The site on this YolD-like protein poses a mixed chemical problem. Its helices and a connecting loop display greasy side chains among charged groups, polar side chains and backbone atoms. A binder has to cover the grease while making up for the water it strips from the polar groups.

Target: MRTAKPWPDEGRLKPNEEDEIKRVIALQLMRPVIEDNRQKLLEHKGVLQRAYRMTLEVFAQRTSEELQRERRRLSNERIHVRQVVPRRGMIVMSYTCRSFPGELELTHQEAEYLREQLIDDYIEFFFGRKS

Starting minibinder, 86 residues: GLSRSQRRLIRRFSRFLRKNGVSDKEVDAFVKDFKITVRKLRDNLGVKFTDDKFRRFLKFIGRVFLEERGKLDDEMEDLLDDFFDD

Predicted structure:
């Protein structure tokens, strides 16, 4: 029986692993924001409706691809996101890390910052390319 | 709001569209809706438009607009690249 804390090295997130979990949270929270905007797009009556729809579709597709990729990276390190719940002023995610349970918290400000960085990356990657 | 550089770019692109056969009515609709689209991306999705990102987005939007109107051939692609310094 281990007399040490249940979370020595194996149960502790490395700094990059914590960042990856926070990125998963941001990606998961991005999805409903994009979907809400896609639904509102149905009411958009402008000459750029198609271009705006294509922009949102690109964002949605990239978000799904990145989320799948990040989940696979975490799974390779035996880290599994279990539940993401909003709380007053916070976003809480439970996970297991190499069989040890844990929780991470993000403020809404932190989550918004990460989401903004994702969008900046999407614009750079998809709209800044030379043809 | 839009920066001085961004407003200038919209004016320059408006002239470009008129020179290439887009009616005054359609150019005015494009500019109006483009500003609305930028506002929605900024307010609802948190997009931060630097001048470079704004330019790239305007190029994309302009391209889709011209394609939808059947005006996006190889010559127009080159003209767009030249206008945006790509």
């Amino acid at each position: 029986m281990r007399t040490a804390k249940p979370w020595p090295d194996e149960g502790r997130l490395k700094p990059n692993e914590e960042d990856e979990i926070k990125r998963v949270i941001a990606l998961q929270l991005m999805r409903p924001v994009i979907e809400d905007n896609r639904q509102k797009l149905l009411e958009h009556k402008g000459v750029l409706q198609r271009a705006y729809r294509m922009t949102l579709e690109v964002f949605a597709q990239r978000t799904s691809e990145e989320l799948q990729r990040e989940r696979r990276r975490l799974s390779n390190e035996r880290i599994h996101v279990r539940q993401v719940v909003p709380r007053r002023g916070m976003i809480v995610m439970s996970y297991t890390c190499r069989s040890f349970p844990g929780e991470l918290e993000l403020t809404h400000q932190e989550a918004e910052y990460l989401r903004e960085q994702l969008i900046d990356d999407y614009i750079e990657f998809f709209f800044g390319r030379k043809s | 709001g839009l920066s001085r550089s961004q407003r200038r770019l919209i004016r320059r692109f408006s002239r470009f569209l008129r020179k290439n056969g887009v009616s005054d009515k359609e150019v005015d609709a494009f500019v109006k809706d483009f500003k609305i689209t930028v506002r929605k991306l900024r307010d609802n999705l948190g997009v931060k438009f630097t001048d470079d990102k704004f330019r790239r987005f305007l190029k994309f939007i302009g391209r889709v607009f011209l394609e939808e109107r059947g005006k996006l051939d190889d010559e127009m692609e080159d003209l767009l690249d030249d206008f945006f310094d790509d």

The structures are computed, and every effect on binding is a judgment drawn from a model's assessment of the interface, with nothing measured. The binder meets the target mainly through its second and third helices and the loop between them. Replacements are always in the binder, and each candidate is built on the running best, initially the starting design, which changes only after a predicted gain.

## Candidate 1

Problem: What follows from asparagine in place of Asp33, glutamate in place of Asn44 and leucine in place of Glu67? Asp33 hydrogen-bonds to target His44 and the backbone of target Val47 and Leu48, Asn44 bonds to target Asn37, and Glu67 pairs with target Arg50.

Solution: A large predicted loss, with no reliable placement of the binder. Disturbing three polar attachments at once is a plausible cause, but their shares cannot be separated.

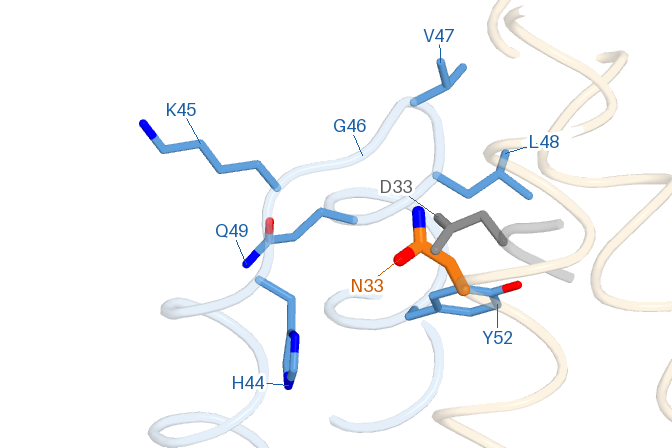
Asparagine in place of Asp33 near target His44, Val47 and Leu48, with the old side chain gray, the new one orange and target residues blue. Each close-up shows one of several predicted models, with close polar atoms joined by dashes; the discussion ignores those that don't recur across predictions.

## Candidate 2

Problem: What about methionine in place of Asp33, tyrosine in place of Gly46 and histidine in place of Arg56? Asp33 holds the target loop, Gly46 grazes target Glu116, and Arg56 forms a salt bridge with target Glu124.

Solution: The predicted loss is again large, and the complex is too uncertain to inspect. Methionine cannot reproduce aspartate's hydrogen bonds, which may contribute.

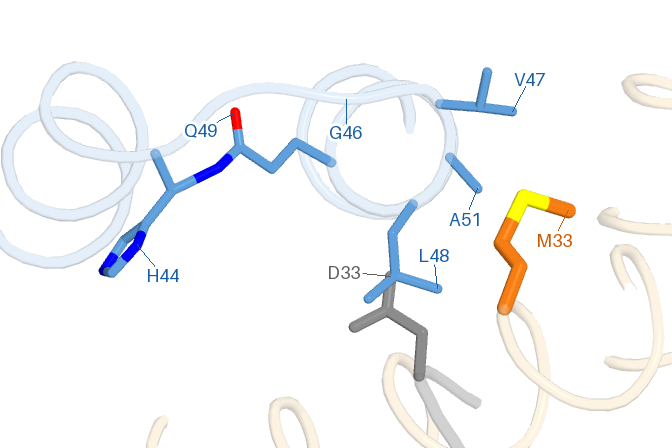
Methionine in place of Asp33, beside target His44, Val47 and Leu48.

## Candidate 3

Problem: Lys40 and Leu41 both lie against target Tyr52, and Lys40 hydrogen-bonds to target His44. How do tyrosine in place of Lys40 and asparagine in place of Leu41 fare?

Solution: They bring a predicted loss. Both still touch target Tyr52, but the His44 bond disappears and binder Phe34 leaves target Leu48. A polar amide probably suits this greasy patch less well than leucine.

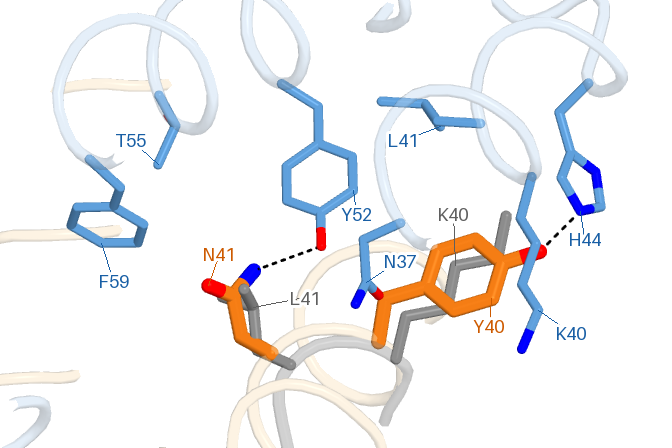
Tyrosine in place of Lys40 and asparagine in place of Leu41, near target His44 and Tyr52.

## Candidate 4

Problem: Consider glutamine in place of Phe34, leucine in place of Val47 and histidine in place of Arg56. The old residues touch, respectively, target Leu48, target Ile119 and Ile123, and target Glu124, Phe127 and Gly128. Which way does the prediction move?

Solution: It hardly moves. Gln34 only brushes target Leu48, Leu47 keeps valine's partners, and His56 trades the salt bridge for a bond to the backbone of target Phe127. Extra packing by binder Phe60 and Val64 may offset what is given up.

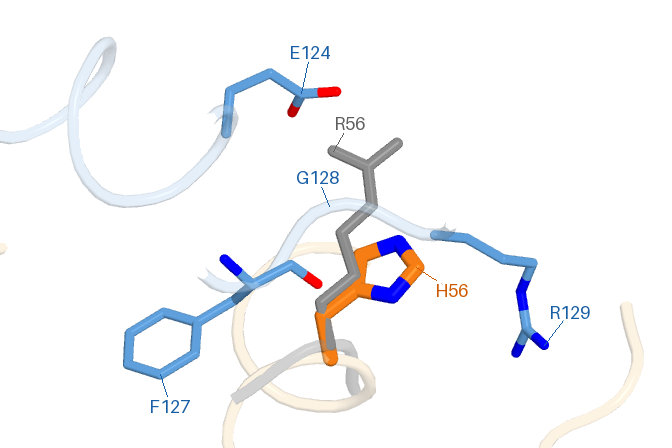
Histidine in place of Arg56, with target Glu124, Phe127 and Arg129.

## Candidate 5

Problem: What happens with glutamine in place of Asn44, alanine in place of Leu45 and leucine in place of Val47? Asn44 bonds to target Asn37, Leu45 covers target Ile34, Asn37 and Phe59, and Val47 meets target Ile119 and Ile123.

Solution: A large predicted loss follows, without a dependable pose. Since Leu47 is tolerated in candidate 4, suspicion falls on the other two replacements, especially alanine, which removes most of leucine's packing surface.

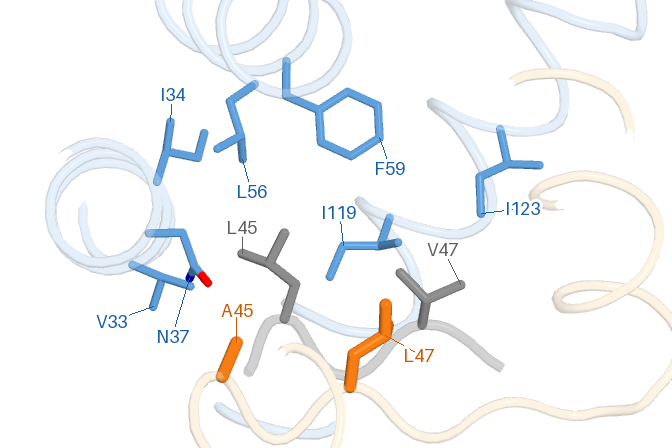
Alanine in place of Leu45 and leucine in place of Val47, among target Ile34, Phe59 and Ile123.

## Candidate 6

Problem: Phe34 rests on target Leu48, Ile36 skims target His44, and Lys48 skims target Glu116 and Asp120. What comes of tyrosine in place of Phe34, valine in place of Ile36 and asparagine in place of Lys48?

Solution: Predicted binding stays about level. Tyr34 keeps a ring on target Leu48, while Val36 and Asn48 make no lasting contact. Their marginal predecessors probably contribute little.

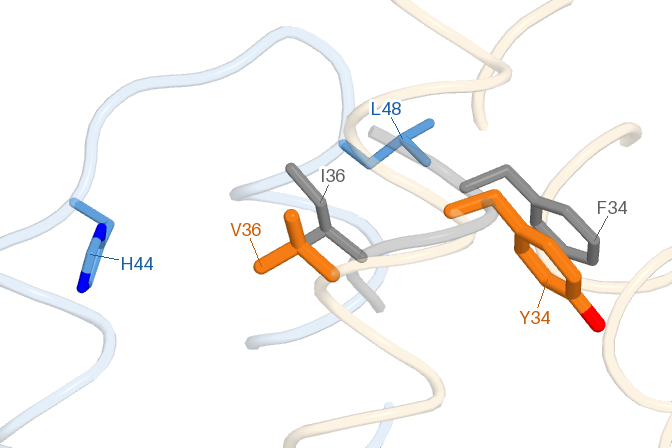
Tyrosine in place of Phe34 and valine in place of Ile36, near target His44 and Leu48.

## Candidate 7

Problem: On the binder's third helix, Phe60 touches target Phe127, and Ile61 touches target Leu48 and Ala51. What do leucine in place of Phe60 and threonine in place of Ile61 do?

Solution: The prediction is essentially unchanged. Leu60 reaches target Phe126 and Phe127, while Thr61 keeps only Leu48, so added and lost packing may balance.

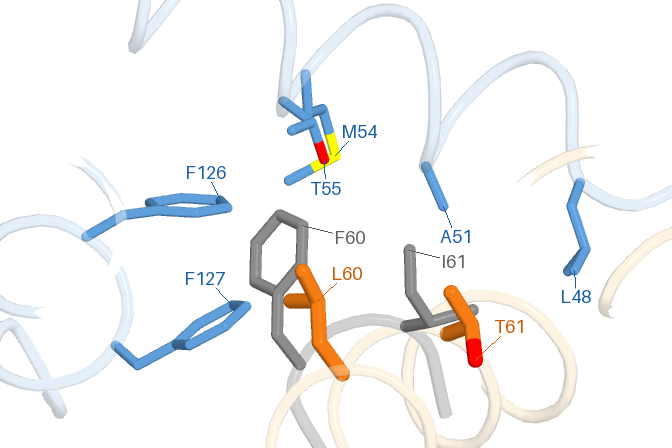
Leucine in place of Phe60 and threonine in place of Ile61, with target Leu48, Ala51, Phe126 and Phe127.

## Candidate 8

Problem: Thr37 lies against target Tyr52, and Glu68 against target Arg50. How does the binder respond to valine in place of Thr37 and aspartate in place of Glu68?

Solution: With a predicted gain, and both enter the running best. Val37 stays on target Tyr52, offering a methyl where threonine has a hydroxyl, and Asp68 forms a salt bridge with target Arg50. The greasier contact, the charge pairing or both could be responsible.

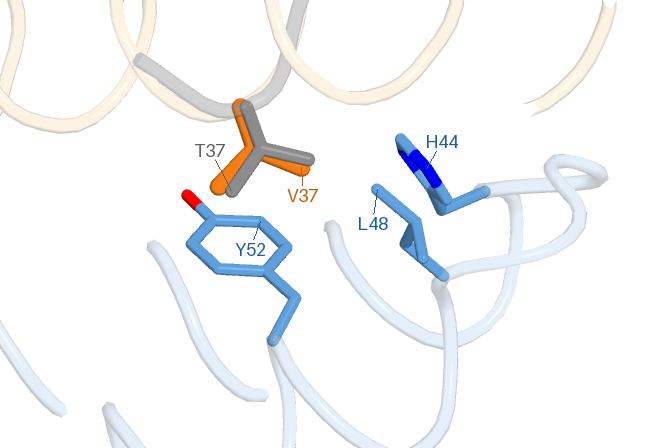
Valine in place of Thr37, beside target Leu48 and Tyr52.

## Candidate 9

Problem: What results from phenylalanine in place of Lys40 and tyrosine in place of Ile61? Lys40 bonds to target His44 and touches Tyr52, while Ile61 sits on target Leu48 and Ala51.

Solution: The pair yields a predicted gain and is carried forward. Phe40 gives up the hydrogen bond but stays on target Tyr52. Tyr61 keeps isoleucine's contacts, adds Tyr52, and hydrogen-bonds to target Thr55 and the backbone of Ala51. A ring tipped with a hydroxyl seems suited to this partly polar surface, though neither replacement is tested alone.

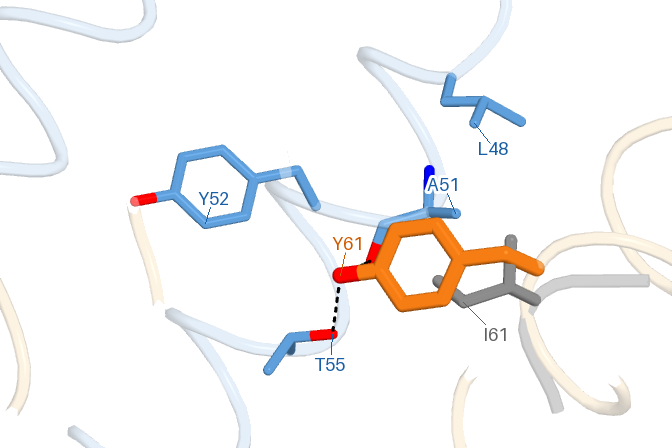
Tyrosine in place of Ile61, among target Leu48, Ala51, Tyr52 and Thr55.

## Candidate 10

Problem: Arg56 pairs with target Glu124, Tyr61 makes the contacts just described, and Phe65 covers target Val47 and Leu48. What about lysine in place of Arg56, glutamate in place of Tyr61 and valine in place of Phe65?

Solution: The result is a large predicted loss, and no trustworthy arrangement emerges. Removing two rings while setting a charge against a largely nonpolar patch is a likely explanation.

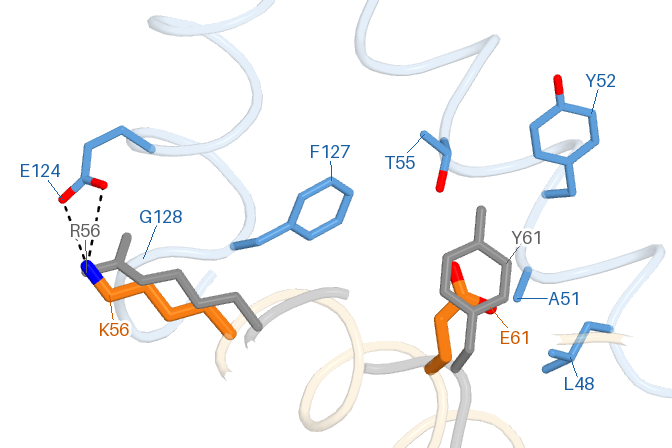
Glutamate in place of Tyr61 and lysine in place of Arg56, with target Tyr52, Thr55 and Glu124.

## Candidate 11

Problem: Around the binder's loop, Asn44 bonds to target Asn37, Val47 touches target Ile119 and Ile123, and Lys53 pairs with target Asp120 while touching Ile123. What follows from glycine in place of Asn44, isoleucine in place of Val47 and valine in place of Lys53?

Solution: A predicted gain puts all three into the running best. Gly44 bonds to target Asn37 through its backbone, Ile47 adds target Phe59, and Val53 stays on target Ile123 without the salt bridge. Better nonpolar coverage may be the reason, but the credit belongs to the set.

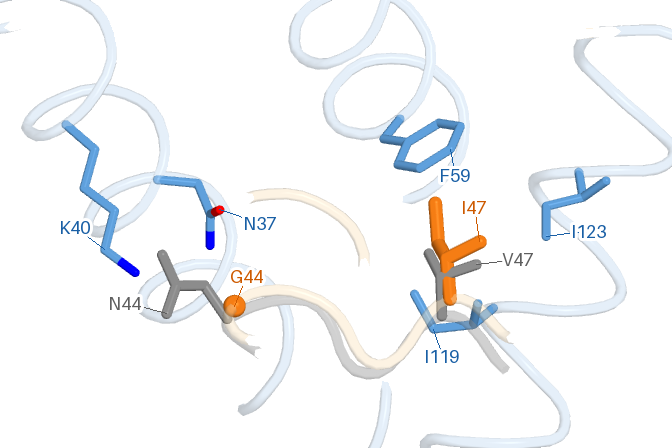
Isoleucine in place of Val47 and glycine in place of Asn44, near target Asn37, Phe59 and Ile123.

## Candidate 12

Problem: Take lysine in place of Phe40, valine in place of Ile47 and isoleucine in place of Phe60. Phe40 now touches target His44 and Tyr52; Ile47 target Phe59, Ile119 and Ile123; and Phe60 target Ala51, Met54 and Phe126. What is the effect?

Solution: No appreciable change is predicted. Lys40 regains its bond to target His44, binder Val47 keeps only target Ile123, and Ile60 meets target Phe126 and Phe127. Neither Phe40 nor Ile47 appears indispensable, although new contacts from binder Leu41 and Phe57 to target Thr55 may compensate.

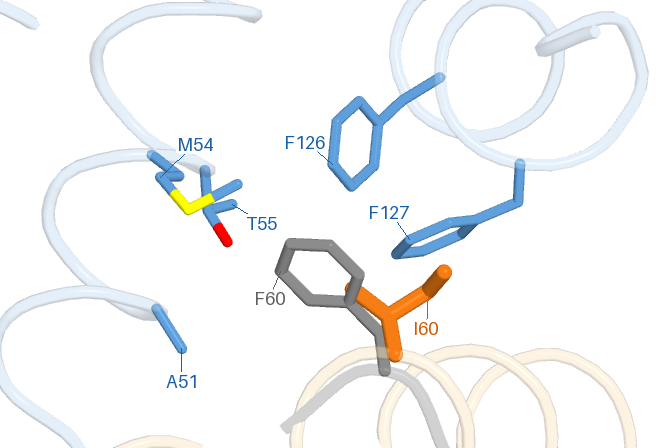
Isoleucine in place of Phe60, near target Met54, Phe126 and Phe127.

## Candidate 13

Problem: Ser3 has no stable target partner, whereas Phe60 touches target Ala51, Met54 and Phe126. How do threonine in place of Ser3 and lysine in place of Phe60 compare?

Solution: They come out about even in predicted binding. Thr3 remains uninvolved, and Lys60 lies along target Phe126 and Phe127. Lysine's hydrocarbon stem can probably supply the packing needed here.

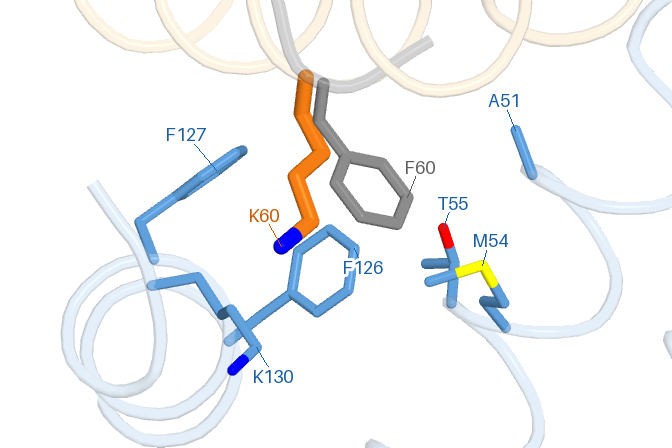
Lysine in place of Phe60, beside target Met54, Phe126 and Phe127.

## Candidate 14

Problem: What do proline in place of Leu45, arginine in place of Lys48 and leucine in place of Arg56 bring? Leu45 covers target Val33, Ile34, Asn37 and Phe59, Lys48 grazes target Glu116, and Arg56 touches target Phe127.

Solution: A predicted loss. Pro45 meets target Asp36 and Asn37, Arg48 pairs with target Glu116, and Leu56 packs broadly around target Phe59 and Phe127. However, the binder shifts, and its Ala29, Phe30 and Asp33 lose contacts with the target loop. Proline may distort the end of the second helix.

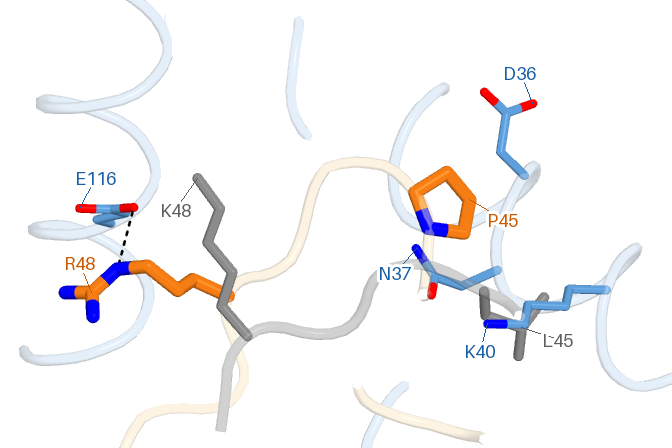
Proline in place of Leu45 and arginine in place of Lys48 near target Asn37 and Glu116, with the old binder laid onto the new pose.

## Candidate 15

Problem: Leu41 touches target Tyr52, and Phe65 covers target Val47 and Leu48. What happens with tryptophan in place of Leu41 and arginine in place of Phe65?

Solution: This candidate shows a predicted loss. Trp41 additionally reaches target Thr55, Phe59, Ile123 and Phe127, but Arg65 lets go of target Leu48, and binder Leu45 loses target Ile34. Crowding by tryptophan or charge beside the greasy loop may outweigh the added contacts.

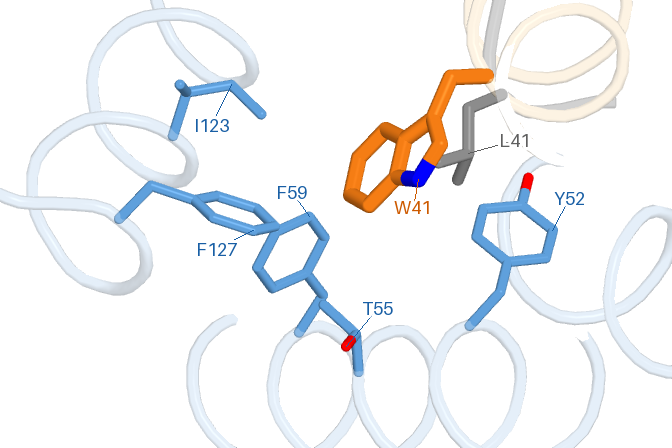
Tryptophan in place of Leu41, among target Tyr52, Phe59 and Phe127.

## Candidate 16

Problem: Ile36 rests on target His44, and Phe60 on target Ala51, Met54 and Phe126. What of leucine in place of Ile36 with lysine in place of Phe60?

Solution: The prediction holds roughly steady. Leu36 keeps target His44, and Lys60 again finds target Phe126 and Phe127, supporting the inference that position 60 needs no ring.

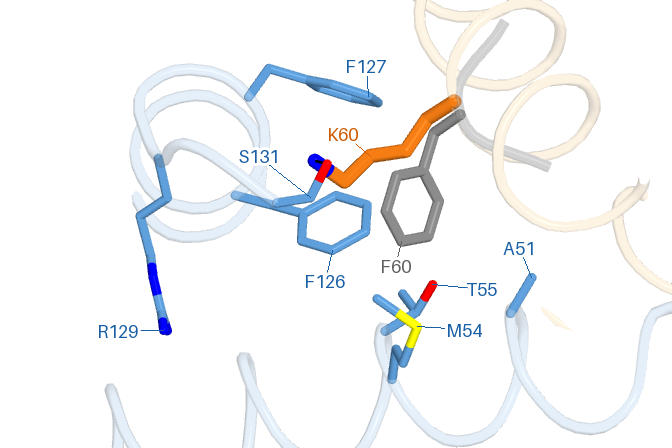
Lysine in place of Phe60, with target Phe126, Phe127 and Arg129.

## Candidate 17

Problem: Binder Ala29 touches target Val47, while binder Ile47 meets target Phe59, Ile119 and Ile123. Where do leucine in place of Ala29 and methionine in place of Ile47 lead?

Solution: To about the same predicted binding. Both keep their predecessors' partners, suggesting that longer nonpolar chains fit but add little.

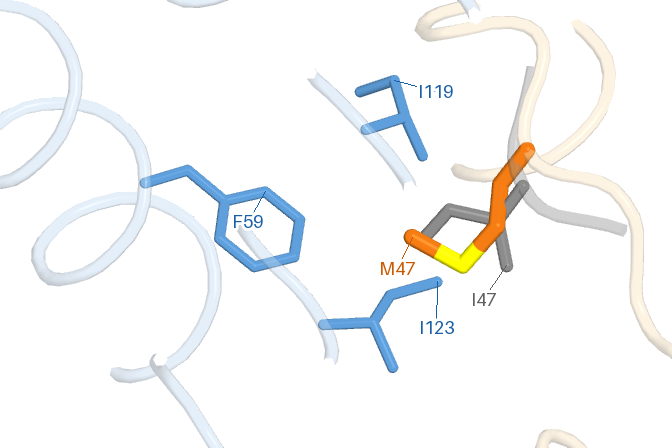
Methionine in place of Ile47, against target Phe59, Ile119 and Ile123.

## Candidate 18

Problem: Consider aspartate in place of Phe30, valine in place of Phe40 and leucine in place of Tyr61. Between them, the old rings cover target His44, Leu48, Ala51 and Tyr52, and Tyr61 bonds to target Ala51 and Thr55. What results?

Solution: The predicted loss is large, and the binder moves. Asp30 bonds to the target loop's backbone as binder Asp33 loses part of its hold there. Val40 relocates to target Asn37 and Leu56, and Leu61 keeps only target Tyr52. Lost aromatic packing and a competing carboxylate may both contribute.

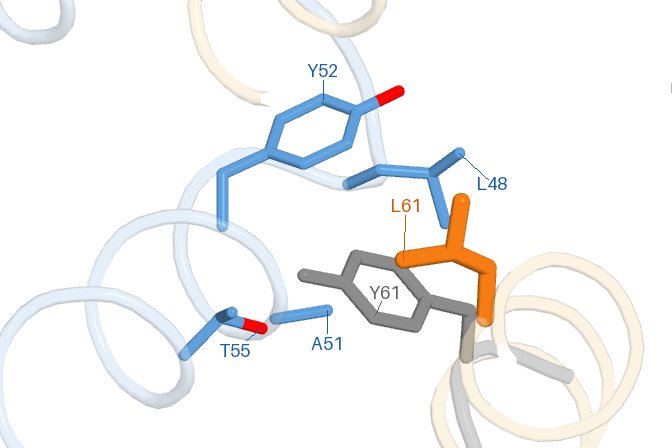
Leucine in place of Tyr61, near target Ala51, Tyr52 and Thr55.

## Candidate 19

Problem: Asp33 bonds to target His44 and the loop backbone, and Val37 touches target Tyr52. How do glutamate in place of Asp33 and isoleucine in place of Val37 fare?

Solution: Neither a clear gain nor a clear loss is predicted. Glu33 drops the His44 bond but keeps those to the backbone of target Val47 and Leu48, while Ile37 adds target Leu48. Set beside candidates 1 and 2, this suggests that the carboxylate matters more than chain length.

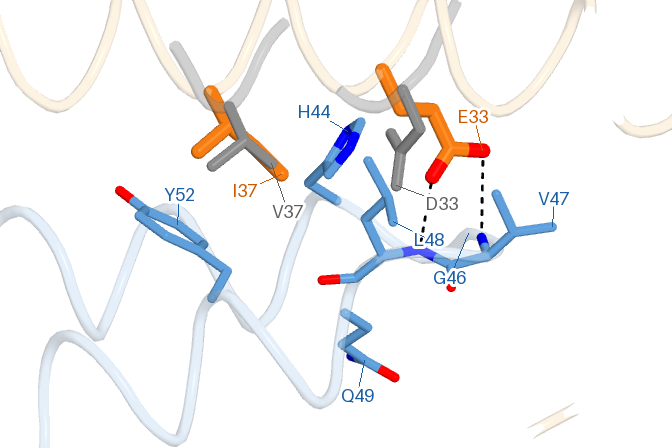
Glutamate in place of Asp33 and isoleucine in place of Val37, with target His44, Val47, Leu48 and Tyr52.

## What this target asks of a binder

The overall best is candidate 11, a large predicted gain over the start with a confidently modelled interface. It carries Val37, Phe40, Gly44, Ile47, Val53, Tyr61 and Asp68.

Final sequence: GLSRSQRRLIRRFSRFLRKNGVSDKEVDAFVKDFKIVVRFLRDGLGIKFTDDVFRRFLKFYGRVFLEDRGKLDDEMEDLLDDFFDD

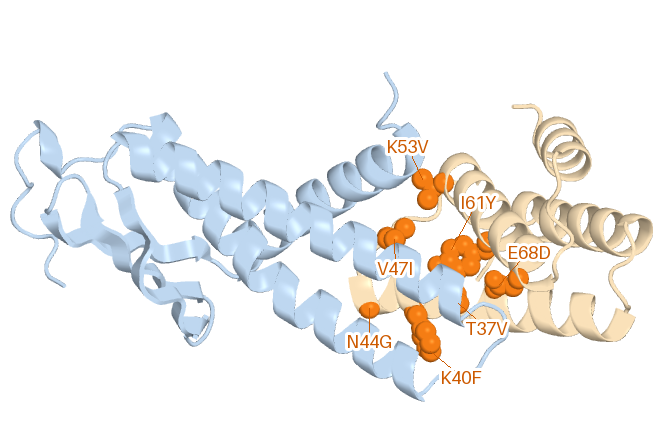
The whole final complex, with the target pale blue, the binder pale orange and side chains that differ from the start as orange spheres.

The predictions favor nonpolar cover for target Val47, Leu48 and Tyr52, supplied by rings at binder positions 30 and 65 and aliphatic chains at 37 and 41. For the patch around target Phe59 and Ile123, they favor leucine at binder position 45 and a nonpolar chain at 47.

The favored polar groups have definite partners: a carboxylate at binder position 33 for the target loop's backbone, tyrosine at 61 for target Ala51 and Thr55, and acids at 67 and 68 for target Arg50. Binder positions 36 and 60 appear permissive, and 40 accepts phenylalanine or lysine.

Because replacements come in groups, the cautions are inferences. The predictions argue against removing the binder's charge at 33, putting alanine or proline at 45, placing asparagine or tryptophan at 41, and introducing charges at 30, 61 or 65.